# Reading a nanobody's interface with kinesin light chain

The surface covered by this nanobody is a spread of helices, part greasy and part polar, on a fungal kinesin light chain from Leotiomyceta, possibly a single domain of the protein.

Target: MANLASTYWNQGRWKEAESLEVQVMETMKTVLGPDHPDTLTSMANLASTYRNQGRWKEAESLEVQVMETIKTVLGPDHPDTLTSMANLAFTWNSQGRDDKAFELMEQTGV

Starting nanobody: DVQLVESGGGLVQPGGSLRLSCAASESSYGPYPDAWYRQGPGEQRELVAVIELFDSTKYADSVKGRFTISRDNAKNMVYLLMSNLRPEDTAVYYCNREGLDPWGQGTQVTVSS

Here is the predicted structure of the unmutated complex.
């Protein structure tokens, strides 16, 4: 299922990818729990599919959850926390919220 | 606009190795970019490798076991280590974030005897 979703994503078939990615994410939440790295990765993948459809609000919702969870579990300076913050900043920038995106990334000190 | 700068390409013999590097000219949004693509002569641009959260990686079947994507988040750099190169790996290589940014010039990799 995840491999087929990746194939659809690579082909630009966003609706087909989304359908599979929702199923993968829900399964991982149930089987592995909401804080598991694989669950968080599946949420980021779905957020990416939403971004490519221009569905910035849906992407933001997932990216905030991922960032807050990773920050809590791994700390604010962890490389994966920084990656998750960059994903959210990109989504905010695409919504025209450049100041908010810039402010988030200034917190990283990078 | 973000400008992506690929480097590290060159001419190598089959079986050789190269390490490609990618930098963004503007790094306002942290780790950037997250993927490598390539375009061979007369071909469409294809995804080669992606690096995601927790350094989870995905590769095209044609490069699996030979190429390794990595990144340095502090420097906002992404790398592609290419080993056991074959003539069919000849292409212009590009880095990007999910294909959403303007493409850079790319870096030419040529594998020939």
């Amino acid at each position: 299922m995840a491999n087929l979703a990746s194939t659809y994503w690579n082909q630009g078939r966003w609706k087909e990818a989304e359908s599979l990615e929702v199923q993968v994410m829900e399964t991982m939440k149930t089987v592995l729990g909401p804080d598991h790295p694989d669950t968080l990765t599946s949420m980021a993948n779905l957020a990416s599919t939403y971004r490519n459809q221009g569905r910035w609000k849906e992407a933001e919702s997932l990216e905030v959850q991922v960032m807050e969870t990773i920050k809590t579990v791994l700390g604010p300076d962890h490389p994966d926390t920084l990656t998750s913050m960059a994903n959210l900043a990109f989504t905010w920038n695409s919504q025209g919220r450049d100041d908010k995106a810039f402010e988030l990334m200034e917190q990283t000190g990078v | 606009d973000v400008q992506l700068v690929e480097s590290g390409g060159g001419l190598v013999q089959p079986g050789g190795s190269l390490r490609l590097s990618c930098a963004a000219s503007e790094s306002s949004y942290g780790p950037y970019p997250d993927a490598w693509y390539r375009q061979g002569p007369g071909e469409q641009r294809e995804l080669v490798a992606v690096i995601e959260l927790f350094d989870s990686t995905k590769y095209a079947d044609s490069v699996k076991g030979r190429f390794t994507i990595s990144r340095d988040n502090a420097k906002n750099m992404v790398y592609l280590l290419m080993s056991n190169l074959r003539p069919e790996d000849t292409a212009v290589y590009y880095c990007n974030r999910e294909g959403l940014d303007p493409w850079g010039q790319g870096t030419q990799v040529t594998v020939s005897s």

Every structure here, and every verdict on whether binding rises, falls or holds, comes from computation rather than measurement. Each design mutates the best nanobody so far, the current lead, and is compared with it. Numbering runs sequentially along each chain, not by an antibody scheme.

## CDR2 and its neighboring loops

Do E52M, L53E and K58S, all in CDR2, make a gain, a loss or a neutral change?

Result: A large predicted loss, with no reliable pose. Binder positions 52 and 58 only graze the target, but L53 rests against target A44, I70, T83 and S84. Burying a charge in that patch is a plausible cause.

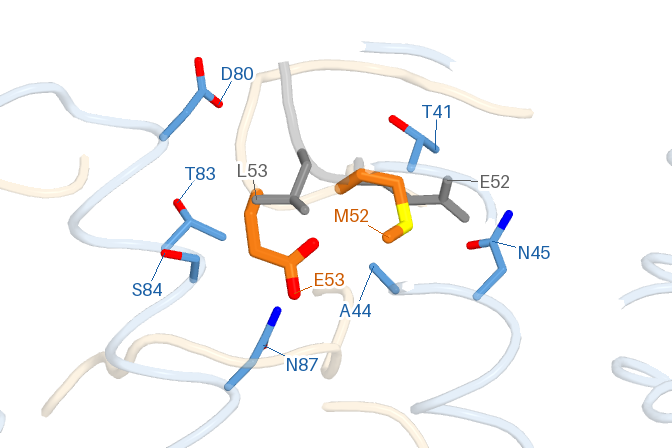
L53E and E52M overlaid on the earlier pose near target A44, N45 and T83, with old side chains gray, new ones orange and target residues blue. Only one of the repeated predictions is pictured each time, with dashes for its possible hydrogen bonds; the discussion ignores those that don't recur across predictions.

Do G30R, E52R and L100S, one in each CDR, strengthen the nanobody's hold?

Result: Yes, predicted binding improves, and all three carry forward. Binder R52 hydrogen-bonds to target N45, which the glutamate only brushed, so arginine's reach may help. Binder R30 finds no steady partner and S100 loosens contact with target F90, while binder Y32 and E98 gain packing on target A86 and F90, respectively.

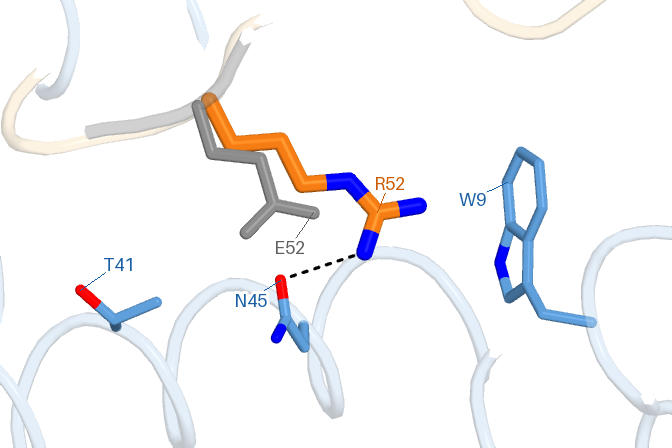
E52R beside target W9, T41 and N45.

With Y32I in CDR1 and K58W in CDR2, is binding more or less avid?

Result: More avid in the prediction, making this the current lead. Binder I32 keeps target A86 and trades T83 for M105, a good hydrophobic match. Binder W58 lays its broad ring on target N10, where lysine touched S6. Binder Y29 also gains contacts, so the credit cannot be divided.

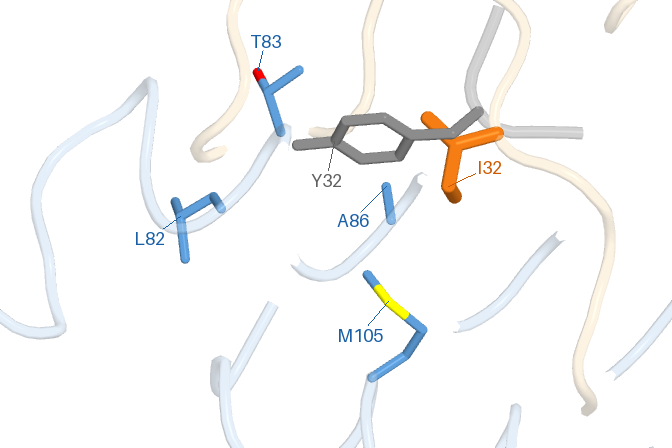
Y32I among target L82, T83, A86 and M105.

Are I32Y, R52Y and W58K a gain, a loss or neutral?

Result: A large predicted loss, without a trustworthy pose. Two mutations simply restore the previous lead, leaving R52Y as the only difference from a design that docked well. A rigid ring probably cannot reproduce arginine's hydrogen bond to target N45.

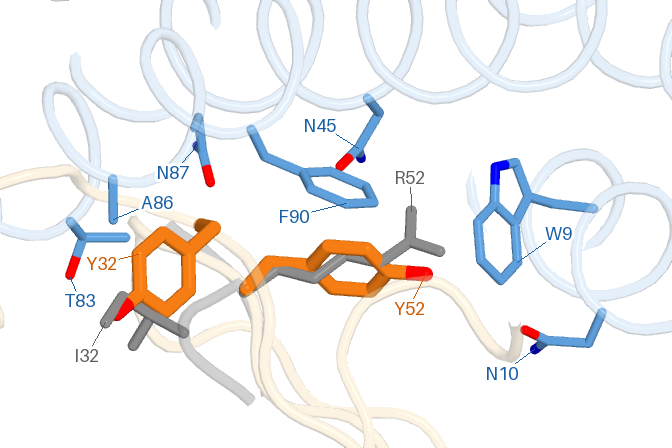
R52Y and I32Y on the earlier pose, near target N45, T83 and A86.

Do Y29Q in CDR1 and D55N in CDR2 tighten the grip?

Result: No, predicted binding stays roughly level, and the lead stands. Binder Y29 touches target A89, N93, A101, F102 and M105 and hydrogen-bonds to the F90 backbone, whereas glutamine keeps only F102. Binder N55 removes a like charge beside target D80. The effects may cancel, or both may be small.

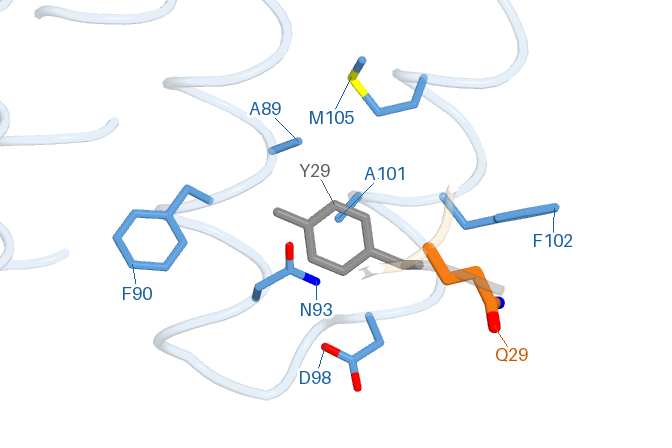
Y29Q near target F90, N93, F102 and M105.

Do P31Y, R52W and D55N make binding more or less avid?

Result: Much less avid, by prediction. Binder Y31 loses proline's packing on target F90, and W52 gives up the hydrogen bond to target N45. Since D55N just appeared in a neutral design, suspicion falls on the new aromatic rings.

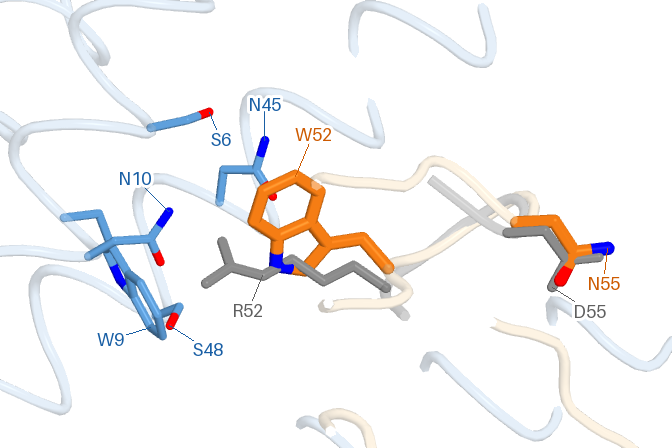
R52W and D55N, with target S6, W9, N10 and N45.

## CDR3 and the center of the interface

Where do W58K and the CDR3 mutation E98D fall: gain, loss or neutral?

Result: A large computed loss. Binder K58 swaps packing on target N10 for a hydrogen bond to N3. The shorter binder D98 keeps its links to target S48 and R51 but now bonds to target N52 through backbone. Binder Y29 and L53 also shed contacts, suggesting a subtly shifted fit.

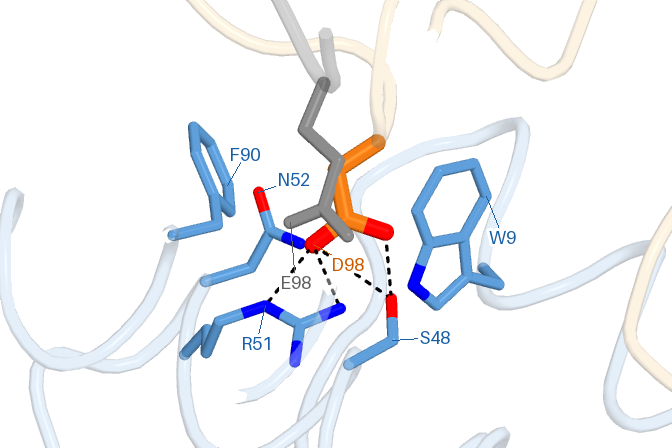
E98D among target W9, S48, R51, N52 and F90.

Do S56A in CDR2 and S100D in CDR3 strengthen binding?

Result: No, predicted binding weakens. Binder position 56 loses a faint touch on target T41. Binder D100 still meets target F90, though a carboxylate is probably a poor neighbor for that ring, and binder Y29 loses some contacts.

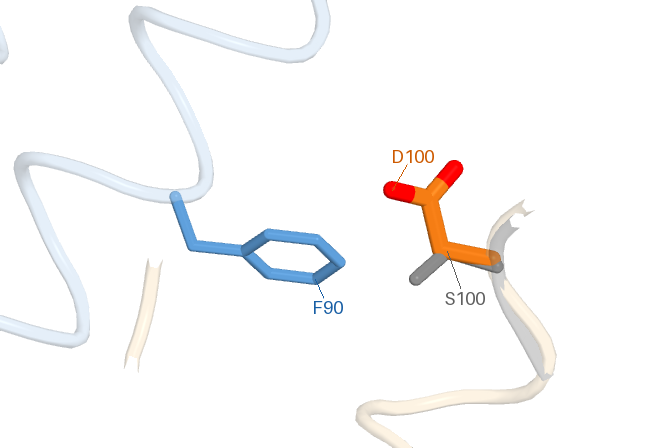
S100D beside target F90.

Is the nanobody more or less avid with L53F and F54Q at the tip of CDR2?

Result: Less avid in the model. Binder F53 reaches target T41 and V66 but leaves I70 and D80. Binder Q54 hydrogen-bonds to target T41, while losing packing on L40 and I70 and the backbone bond to D80. The new polar contact apparently cannot repay the lost hydrophobic fit.

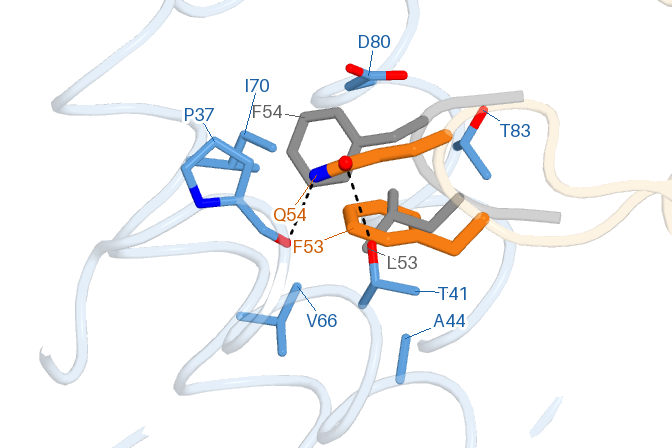
L53F and F54Q near target P37, T41, V66, I70 and D80.

Do Y29F, P31L and R97L add up to gain, loss or no change?

Result: A large predicted loss. Lacking a hydroxyl, binder F29 loses the bond to target F90's backbone, and L31 only skims F90. In CDR3, L97 escapes the like charge of target R51 but forfeits the hydrogen bond to target N87, which may matter more.

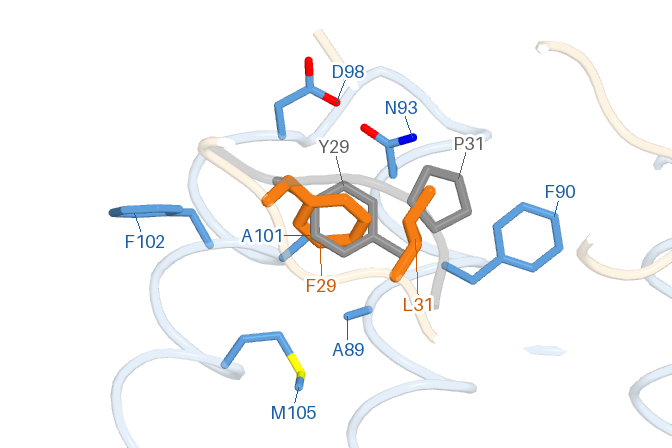
Y29F and P31L near target F90, N93, A101 and F102.

## The hydrophobic patch under CDR2

Do S27R, L53F and E98D improve the hold?

Result: No, predicted binding drops sharply and the pose becomes uncertain. Binder S27 has no steady contact to lose. The other mutations enlarge the leucine against target A44 and shorten the acid facing target R51, and both have appeared in weaker designs.

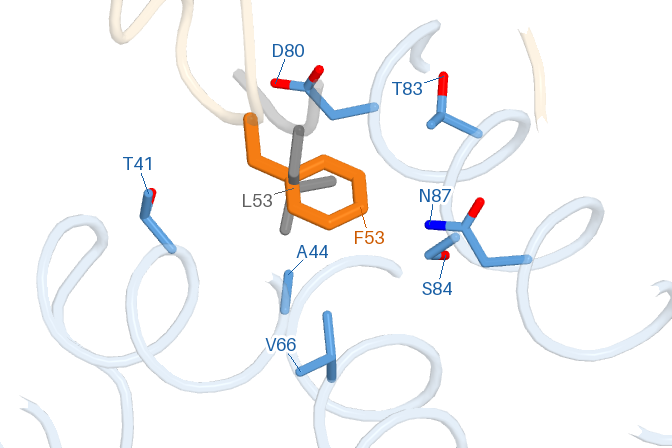
L53F near target A44, V66, T83 and S84.

Do R52L, L53Q and E98D give more or less avid binding?

Result: Far less avid in the prediction, with no settled pose. Leucine at binder position 52 cannot hydrogen-bond to target N45, and Q53 brings a polar amide to target L40 and I70. Either could compound the shortened acid.

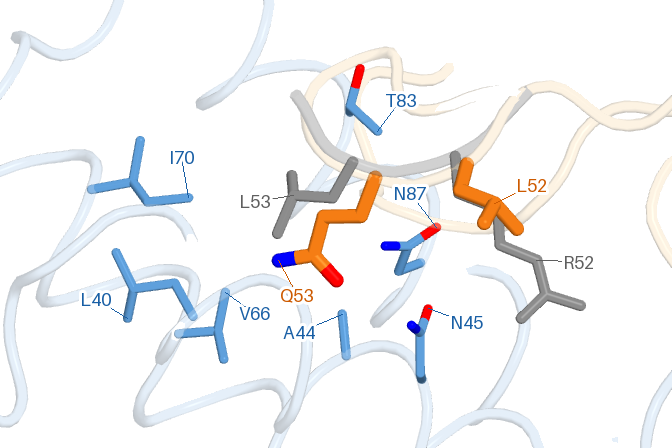
L53Q and R52L on the earlier pose, near target L40, N45 and I70.

How should S28N, F54V and S100Y be labelled: gain, loss or neutral?

Result: A large predicted loss, with no convincing placement. Binder S28 only grazes target F102. Valine is probably too short to span target P37, L40 and I70 as binder F54 does, and Y100 may crowd target F90.

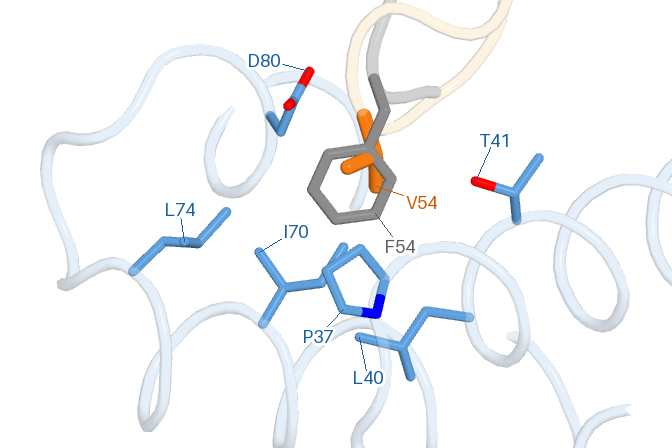
F54V among target P37, L40, I70 and D80.

Do I32M, R52W and F54Y strengthen the interaction?

Result: No, it is predicted to be far weaker, and docking is unreliable. Binder M32 stays hydrophobic, but W52 replaces the arginine bonded to target N45, and Y54 adds a hydroxyl to a ring packed against target L40 and I70. Either of those may disturb CDR2.

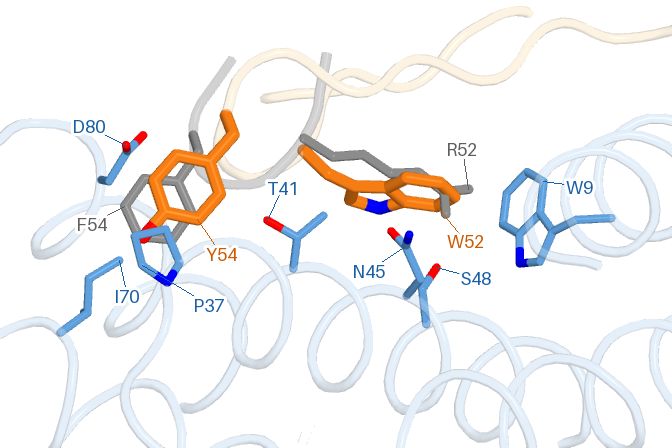
F54Y and R52W near target P37, N45, I70 and D80.

## CDR1 and the loops beside it

With Y29Q, P31L and I32Y, all in CDR1, is binding more or less avid?

Result: More avid by prediction, and all three enter the current lead. Binder Q29 only brushes target N93 and D98, L31 has no steady partner, and Y32 packs on target A86 and M105 as isoleucine did. These thinner contacts do not explain the gain.

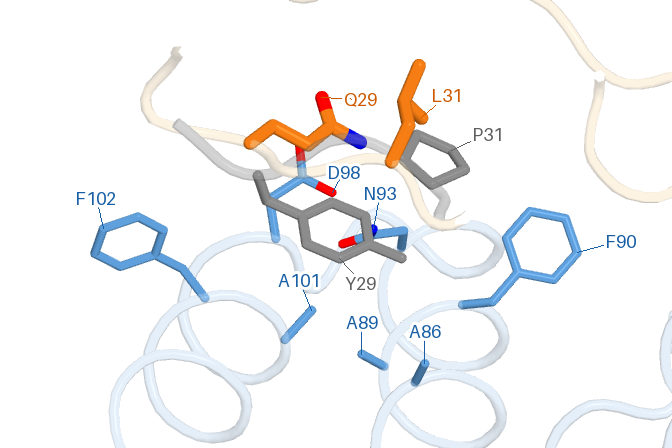
Y29Q and P31L near target F90, N93, D98 and F102.

Are V50P, L53R and F54N, all in CDR2, a gain, a loss or neutral?

Result: A large computed loss, leaving no dependable pose. Both binder side chains covering target L40 and I70 turn polar, likely spoiling that packing. Proline may also distort the backbone where binder V50 grazes target N10.

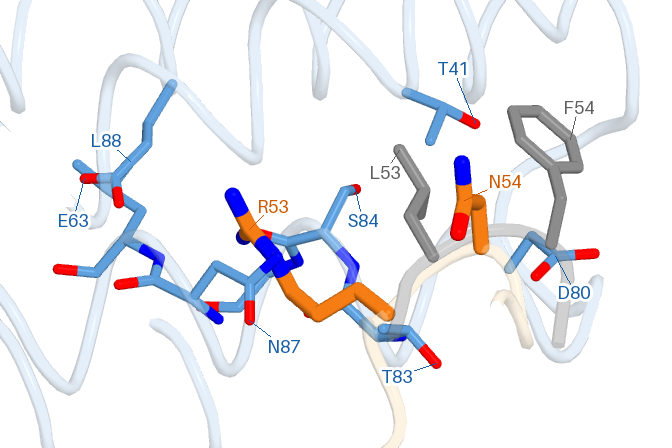
L53R and F54N on the earlier pose, near target T41, D80, T83 and S84.

Do S28H, R52S and R97H firm up the grip?

Result: No, predicted binding is much weaker and the pose is unresolved. Binder S28 and R52 touch this lead's target only lightly. The clearest contact at risk is binder R97's hydrogen bond to target N87, which histidine may be too short to make.

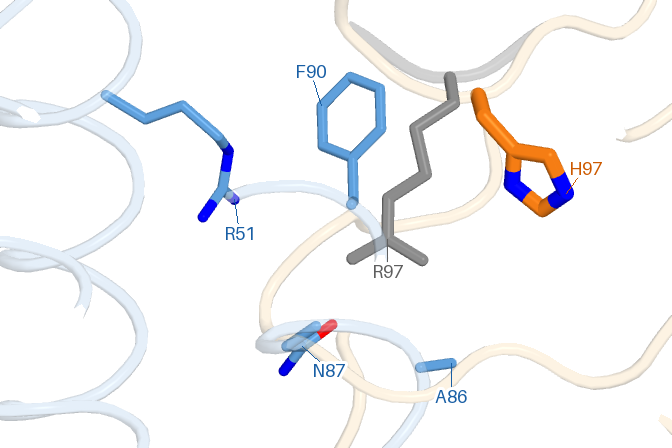
R97H on the earlier pose, near target R51, N87 and F90.

Do S28G, L53G and R97K leave binding more or less avid?

Result: Much less avid in the model. Binder G53 gives up all of leucine's packing for a backbone bond to target N45. Binder K97 loses the bond to target N87 yet remains beside the positive R51, and binder F54 loses its bond to target D80. A new salt bridge from binder R52 to target E21 apparently cannot compensate.

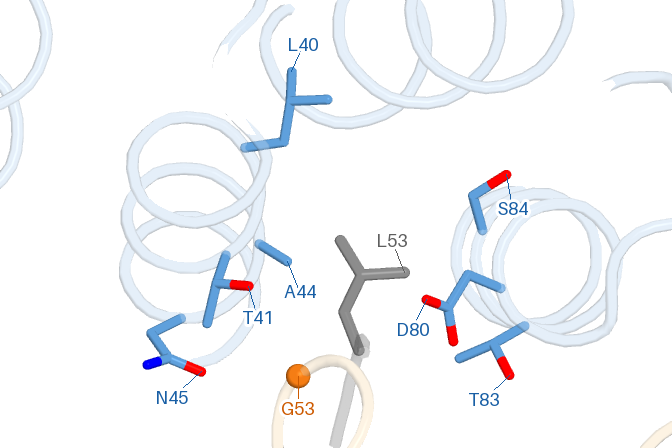
L53G among target L40, A44, N45 and T83.

Do S28G, R52G and L53A amount to gain, loss or no change?

Result: A large predicted loss, with no credible pose. Alanine probably leaves a gap where binder L53 meets target L40, A44 and I70, and the glycines may loosen their loops.

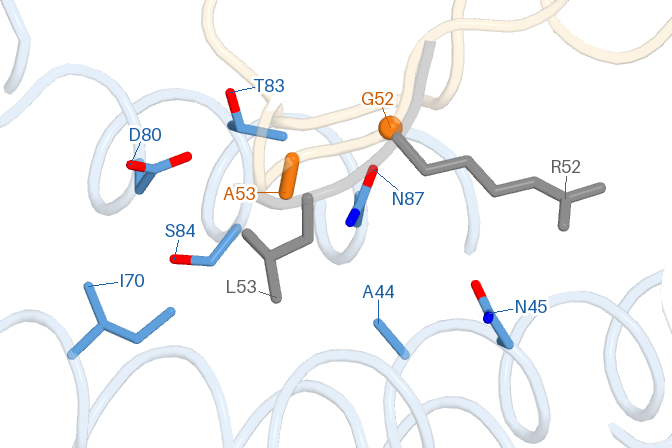
L53A and R52G on the earlier pose, near target A44, N45 and I70.

## What this surface wants

The best design carries Y29Q, G30R, P31L, E52R, K58W and L100S, with tyrosine restored at position 32. Its predicted binding is far better than the starting nanobody's, though the modelled interface is only moderately certain.

Final nanobody: DVQLVESGGGLVQPGGSLRLSCAASESSQRLYPDAWYRQGPGEQRELVAVIRLFDSTWYADSVKGRFTISRDNAKNMVYLLMSNLRPEDTAVYYCNREGSDPWGQGTQVTVSS

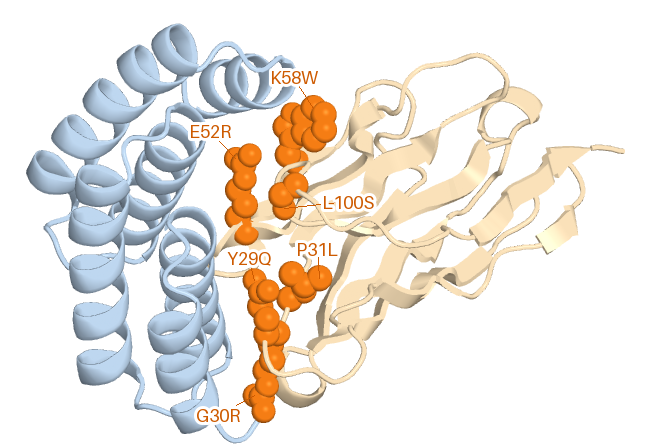
The final complex, with the target pale blue, the binder pale orange and side chains that differ from the start as orange spheres.

Because mutations came in groups, most single-position lessons are inferences. The predictions favor a hydrophobic CDR2 tip, with binder L53 and F54 covering target P37, L40, A44 and I70. Nearby, they favor arginine at binder position 52, despite its light final contacts, and W58 against target N10.

In CDR3, they favor long, charged side chains: binder R97 bonding to target N87, and E98 engaging target S48, R51 and N52. Both also pack on target F90, alongside the small, neutral binder S100.

CDR1 looks more tolerant. Binder position 32 accepts tyrosine or isoleucine against target A86 and M105, and binder R30 ends up in a salt bridge with target E106. Framework residues R71 and N73 add hydrogen bonds to target T83.

The predictions argue against polar, smaller or bulkier replacements at binder positions 53 and 54, aromatic rings at 52, shorter side chains at 97 and 98, and an acid or large ring at 100.